# Designing a minibinder for an LprI-domain protein

The target was a lysozyme inhibitor LprI N-terminal domain-containing protein from Acetobacteraceae, or possibly one domain of it.

Target sequence: MKPVWVLFLAIYLLASPAGAQTIRTDYPACDLMAQHELVGTVGAEITDPQQAHIAERANILQADIGTARKARRISQRLADRLWRKVEDVRKNANTLKRNQAFLGAAERASYDRQLDSIAGTLCR

Starting binder sequence: SRLARIAERKIKRLERKLREGELSEMSAMDAINHVRVVLSASRSPHASLARKKYAARQARDALAEIGDITEEEEELLEEIEEAEE

Every structure and effect described here came from a computer prediction of the complex, and none was measured.

## Step 1: H34→I and V37→I

We begin with H34→I and V37→I in the binder's second helix, which together were predicted to destabilize the complex severely. In the parent sequence, H34 lay against the target's A63 and hydrogen-bonded to its backbone and to T67, while V37 rested on the target's N59 and I60. The variant could not be placed reliably on the target. Lost hydrogen bonds or crowding could have been responsible, but neither substitution was tested alone. The starting design remained the parent.

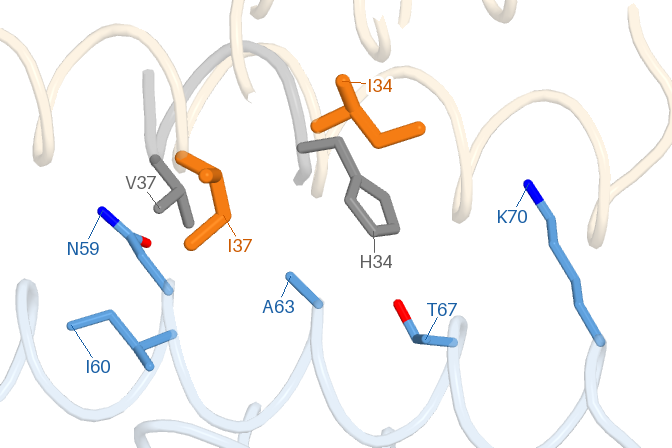
Binder substitutions H34→I and V37→I near target N59, I60, A63, T67 and K70, with old side chains gray, new ones orange and target residues blue. Dashes in these pictures mark polar contacts in a single prediction; the text counts only contacts that most of the models share.

## Step 2: R36→A and R51→K

The pair R36→A and R51→K also scored far below the parent sequence and was dropped. The binder's R36, in helix 2, had leaned on the target's N59, close to the like charge of target R90. Its R51, in helix 3, had only grazed target L38. Removing a repulsion and keeping a positive charge sound harmless, yet no dependable binding mode emerged, and the old contacts did not explain why.

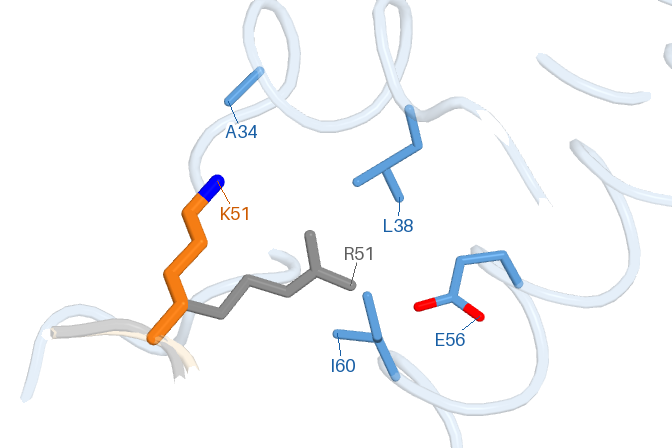
Binder R51→K, laid onto the earlier design's pose, near target A34, L38, E56 and I60.

## Step 3: R51→Q

On its own, R51→Q was computed to be strongly unfavorable. The arginine's faint touch on target L38 gave way to a glutamine with no consistent partner, too small a change to account for the result. The target's acidic E56 was nearby, so a long, positive side chain may have mattered more than its contacts suggested. R51 stayed.

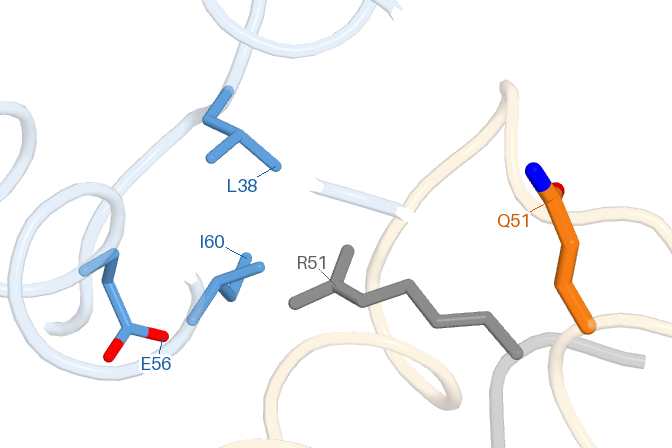
Binder R51→Q near target L38, E56 and I60.

## Step 4: Y54→H

One turn further along helix 3, Y54→H was expected to hurt badly. The tyrosine had rested on the target's P28. Histidine kept that contact and even added a hydrogen bond to the backbone of target D26. So an extra hydrogen bond was no guarantee of progress, perhaps because the smaller, more polar ring made a poorer partner for proline. The parent sequence was unchanged.

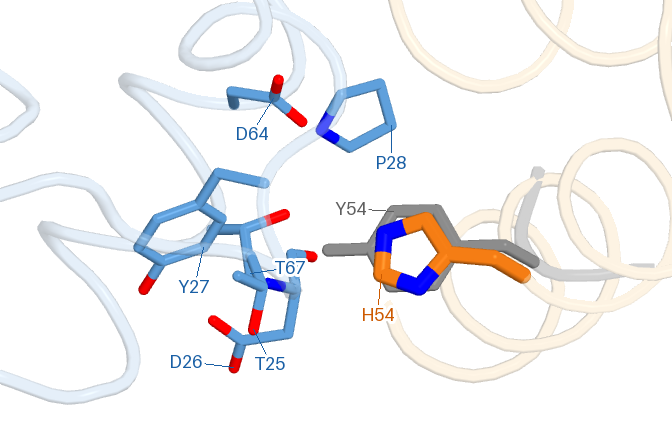
Binder Y54→H near target D26, Y27, P28, D64 and T67.

## Step 5: H46→R

In the loop between the binder's second and third helices, H46→R was predicted to stabilize the complex. Histidine had sat against the target's V39, whereas arginine formed a salt bridge with the target's E37. Its length and dependable positive charge probably suited that acidic neighbor. This variant became the parent sequence.

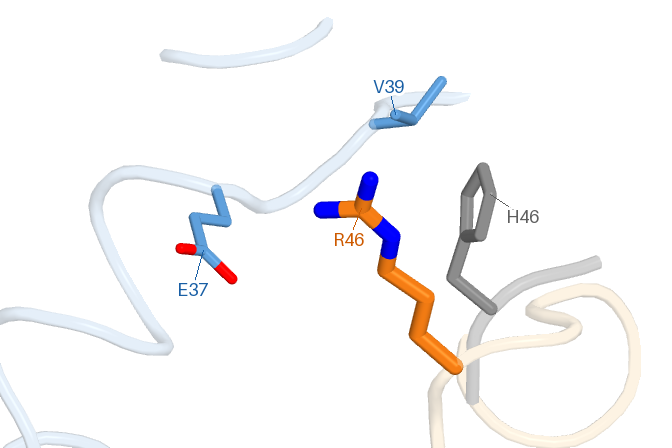
Binder H46→R near target E37 and V39.

## Step 6: M26→W and H34→A

Back in helix 2, M26→W with H34→A scored above the parent sequence, and both were carried forward. In the parent, M26 only skimmed the target's R69, Q76 and D80. Tryptophan settled against target R69, A79 and W83, a patch where a broad ring could plausibly bury much more surface.

Alanine at 34 gave up the histidine's hydrogen bonds and kept just a light touch on target A63. Meanwhile, helix 3 engaged more closely: the binder's Y54 hydrogen-bonded to target D64, and its Q58 met A63 and bonded to that residue's backbone. The small alanine may have made room for this, although the step could not divide the credit between the substitutions.

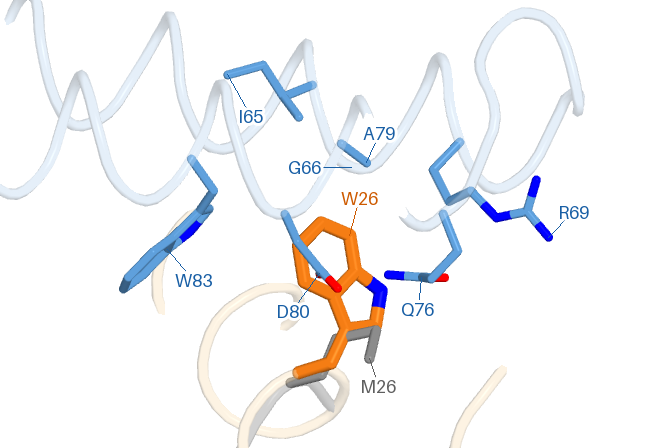
Binder M26→W near target G66, R69, Q76, A79, D80 and W83.

## Step 7: Y54→I

With Y54→I, the design scored about level with the new parent sequence. Isoleucine kept the contact with target P28 but could not hydrogen-bond to D64. Helix 2 adjusted as well: the binder's W26 reached target Q76, R36 left N59, and N33 traded Q62 and A63 for W83 and the backbone of N59. Nonpolar contact with the proline therefore seemed more important than the tyrosine's hydroxyl. With no gain, Y54 was retained.

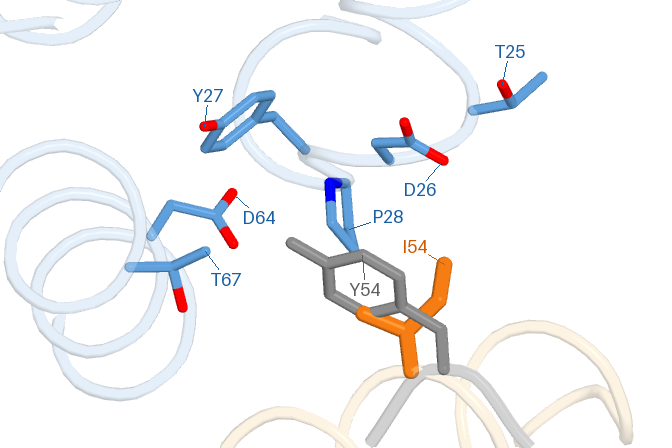
Binder Y54→I near target D26, Y27, P28, D64 and T67.

## Step 8: A34→Q

The substitution A34→Q was computed to be unfavorable. Where alanine had hardly reached target A63, glutamine lay against it and restored the hydrogen bonds that histidine once made to its backbone and to T67. But the binder's Y54 lost its bond to target D64, and N33 moved from target Q62 toward W83. A larger residue here apparently gained local contacts at its neighbors' expense, so the alanine stayed.

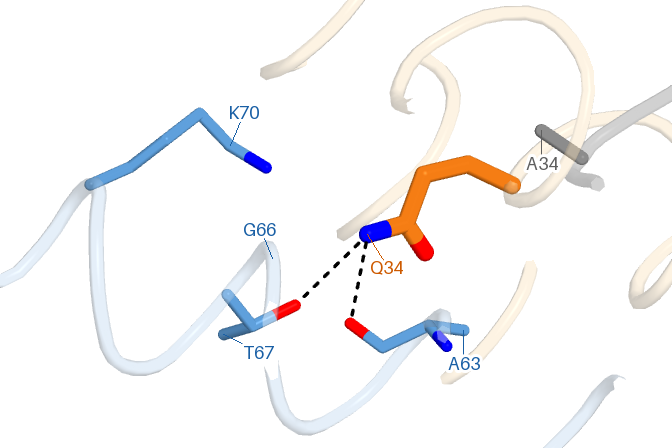
Binder A34→Q near target A63, G66, T67 and K70.

## Step 9: E65→D

In helix 3, E65→D was predicted to be neutral. Glutamate and aspartate both lay against the target's K70, and both offered a negative charge near that lysine. The exact reach seemed to matter little, and the parent sequence kept E65.

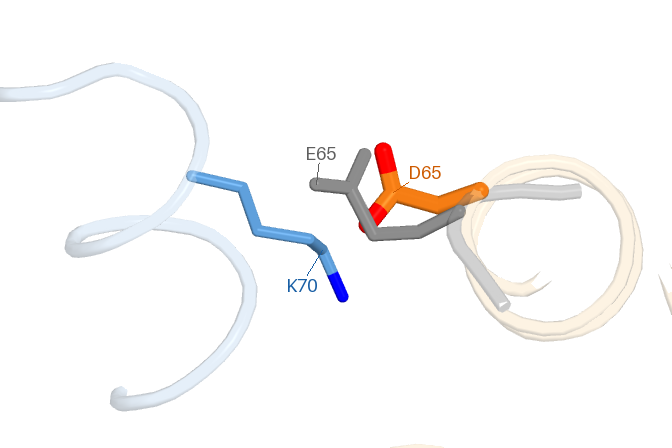
Binder E65→D beside target K70.

## Step 10: M29→V

M29→V, in helix 2, was expected to hurt. Both side chains touched the target's W83, and the variant even gained a salt bridge between binder E65 and target K70. The likely cost was in the quality of the packing: a long, flexible methionine can spread along an indole ring, while a short, branched valine covers less of it and also favors helices less. M29 was kept.

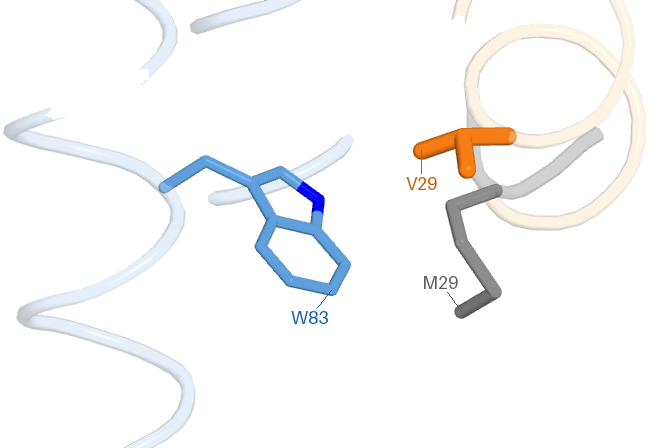
Binder M29→V beside target W83.

## Step 11: R36→E

Reversing a charge with R36→E made no appreciable difference to the prediction. The arginine had rested on target N59 near the positive R90. Glutamate removed that repulsion but only brushed N59. Either the effects canceled or this position contributed little, and the parent sequence stood.

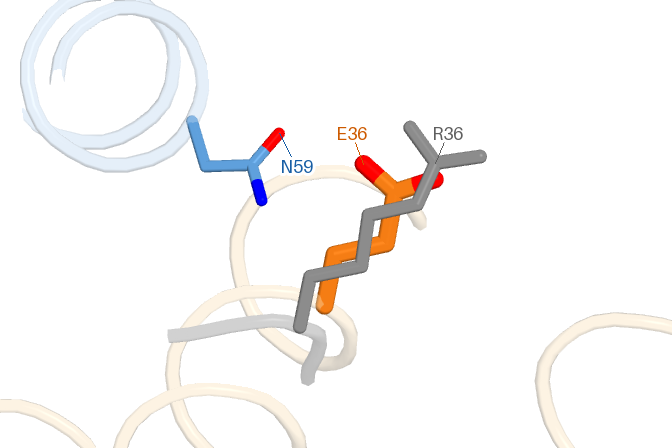
Binder R36→E beside target N59.

## Step 12: W26→F

The W26→F variant scored roughly the same as the parent sequence. Phenylalanine held on to target A79 and W83 but let go of R69, and the binder's N33 picked up a hydrogen bond to target Q62. An aromatic ring against A79 and W83 thus appeared to be enough. Tryptophan remained in place.

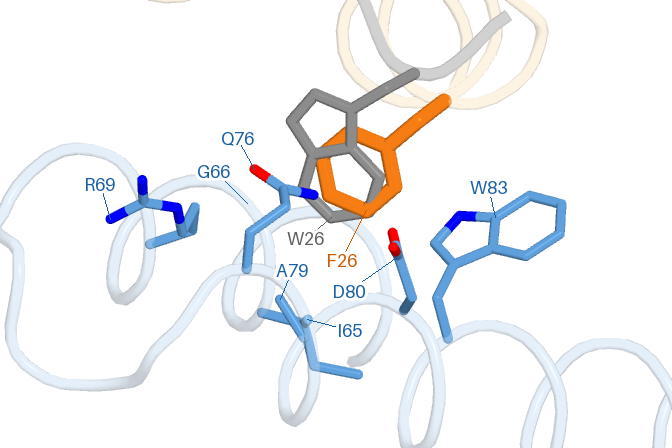
Binder W26→F near target G66, R69, Q76, A79, D80 and W83.

## Step 13: Y54→N

Y54→N was predicted to destabilize the complex and was set aside. Asparagine still touched target P28, but the hydrogen bond to D64 disappeared, as did the one from binder Q58 to the backbone of target A63. Recall that isoleucine had lost the D64 bond at no apparent cost. Taken with the histidine result, this suggested that position 54 needed a sizable hydrophobic surface.

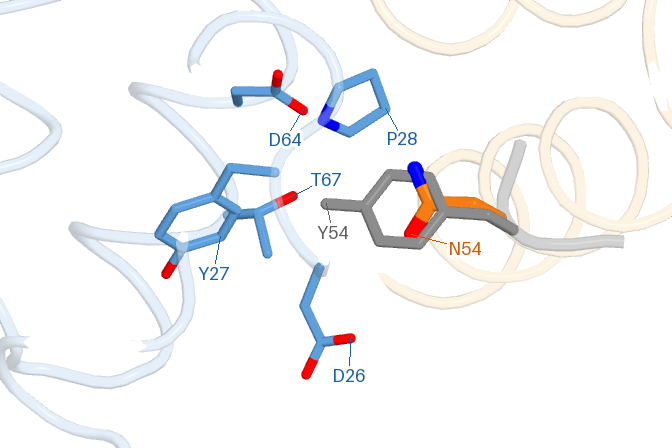
Binder Y54→N near target D26, Y27, P28, D64 and T67.

## Step 14: N33→I

In the middle of helix 2, N33→I was computed to be favorable. Asparagine had contacted the target's Q62 and A63, and isoleucine kept both while extending to N59. The binder's R36 drew back from N59, and W26 gained contact with target Q76. Although glutamine and asparagine have polar tips, their stems and the neighboring alanine offer nonpolar surface, which isoleucine could probably cover without the cost of burying an amide. This variant became the parent sequence.

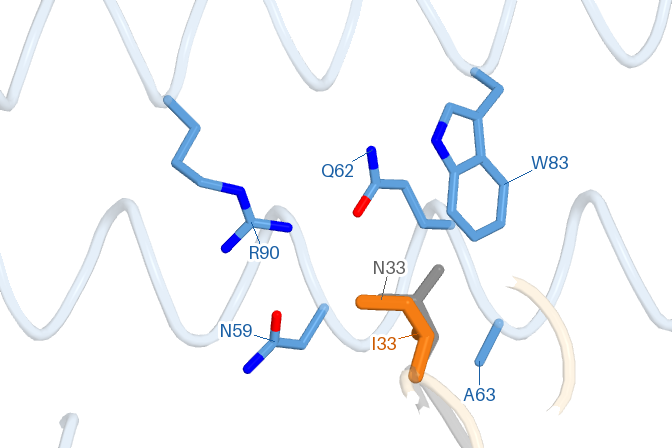
Binder N33→I near target N59, Q62, A63, W83 and R90.

## Step 15: M29→Y and R36→K

Together, M29→Y and R36→K were expected neither to help nor to hurt. Tyrosine lay on target W83 as methionine had, and lysine, like the arginine before it, scarcely reached target N59. This fitted the idea that position 29 needed enough size to cover the indole, though offsetting effects could not be excluded. Neither substitution was adopted.

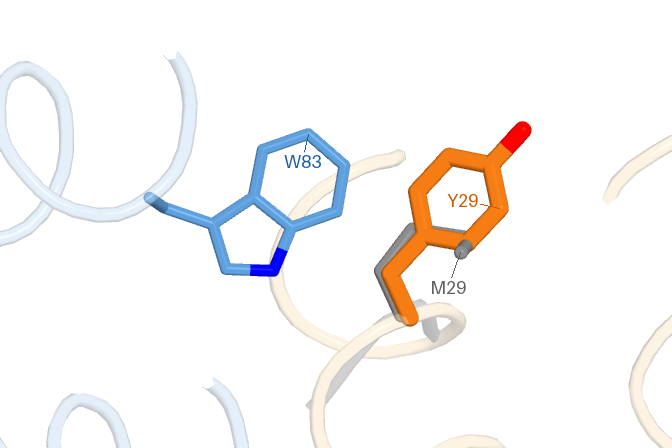
Binder M29→Y beside target W83.

## Step 16: Y54→K and Q58→N

In helix 3, Y54→K with Q58→N scored far below the parent sequence. Y54 had contacted target P28 and D64, while Q58 lay on A63 and hydrogen-bonded to its backbone, D64 and T67. Neither replacement found a lasting partner, and the binder shifted position. Its I33 left target N59, its V37 left N59 and I60, and its E8 and E15 ended up near the like charges of target E45 and E87. Losing the ring and shortening the amide side chain probably unseated helix 3, but their shares could not be separated. The pair was rejected.

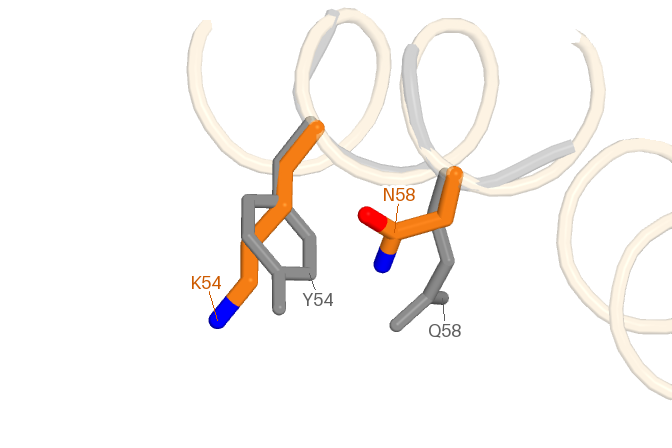
Binder Y54→K and Q58→N, with the old binder laid onto the new pose and no target residue close enough to be drawn.

## The design with M26→W, N33→I, H34→A and H46→R

The best design was the one from step 14, which scored far above the start and had a confidently predicted interface.

Final binder sequence: SRLARIAERKIKRLERKLREGELSEWSAMDAIIAVRVVLSASRSPRASLARKKYAARQARDALAEIGDITEEEEELLEEIEEAEE

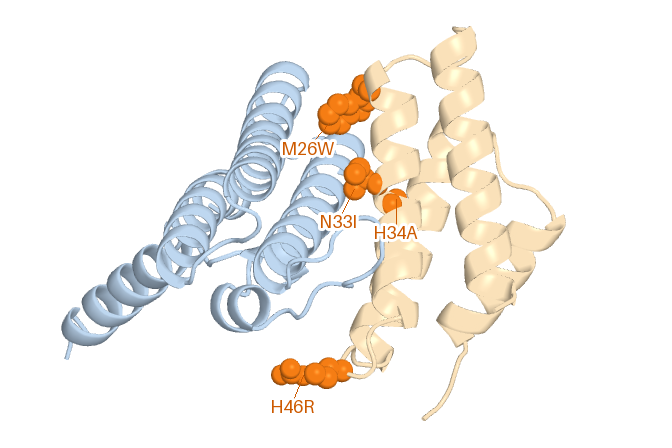
The whole final complex, with the target pale blue, the binder pale orange and the side chains that differ from the start as orange spheres.

So what did this target want? Along the binder's helix 2, the predictions favored hydrophobic coverage: an aromatic residue at 26 against target A79 and W83, a large side chain at 29 on W83, and isoleucine at 33 across N59, Q62 and A63. They preferred a small residue at 34, with V37 alongside on target N59 and I60. Binder D30 paired with target K70 and S40 hydrogen-bonded to target E56, though neither was varied.

On helix 3, the predictions favored tyrosine or isoleucine at 54 against target P28, and arginine at 51, which in the final model formed a salt bridge with target E56. Binder Q58, never changed alone, supplied hydrogen bonds to target A63, D64 and T67. Arginine was preferred to histidine at loop position 46, although its bridge to target E37 was not among the final contacts. Position 65 accepted either acid, and 36 tolerated either charge.

The predictions argued against shrinking 29 to valine, enlarging 34, placing smaller polar residues at 54, or giving up R51. Overall, they favored well-fitted nonpolar surface, and an added hydrogen bond did not by itself make a design better.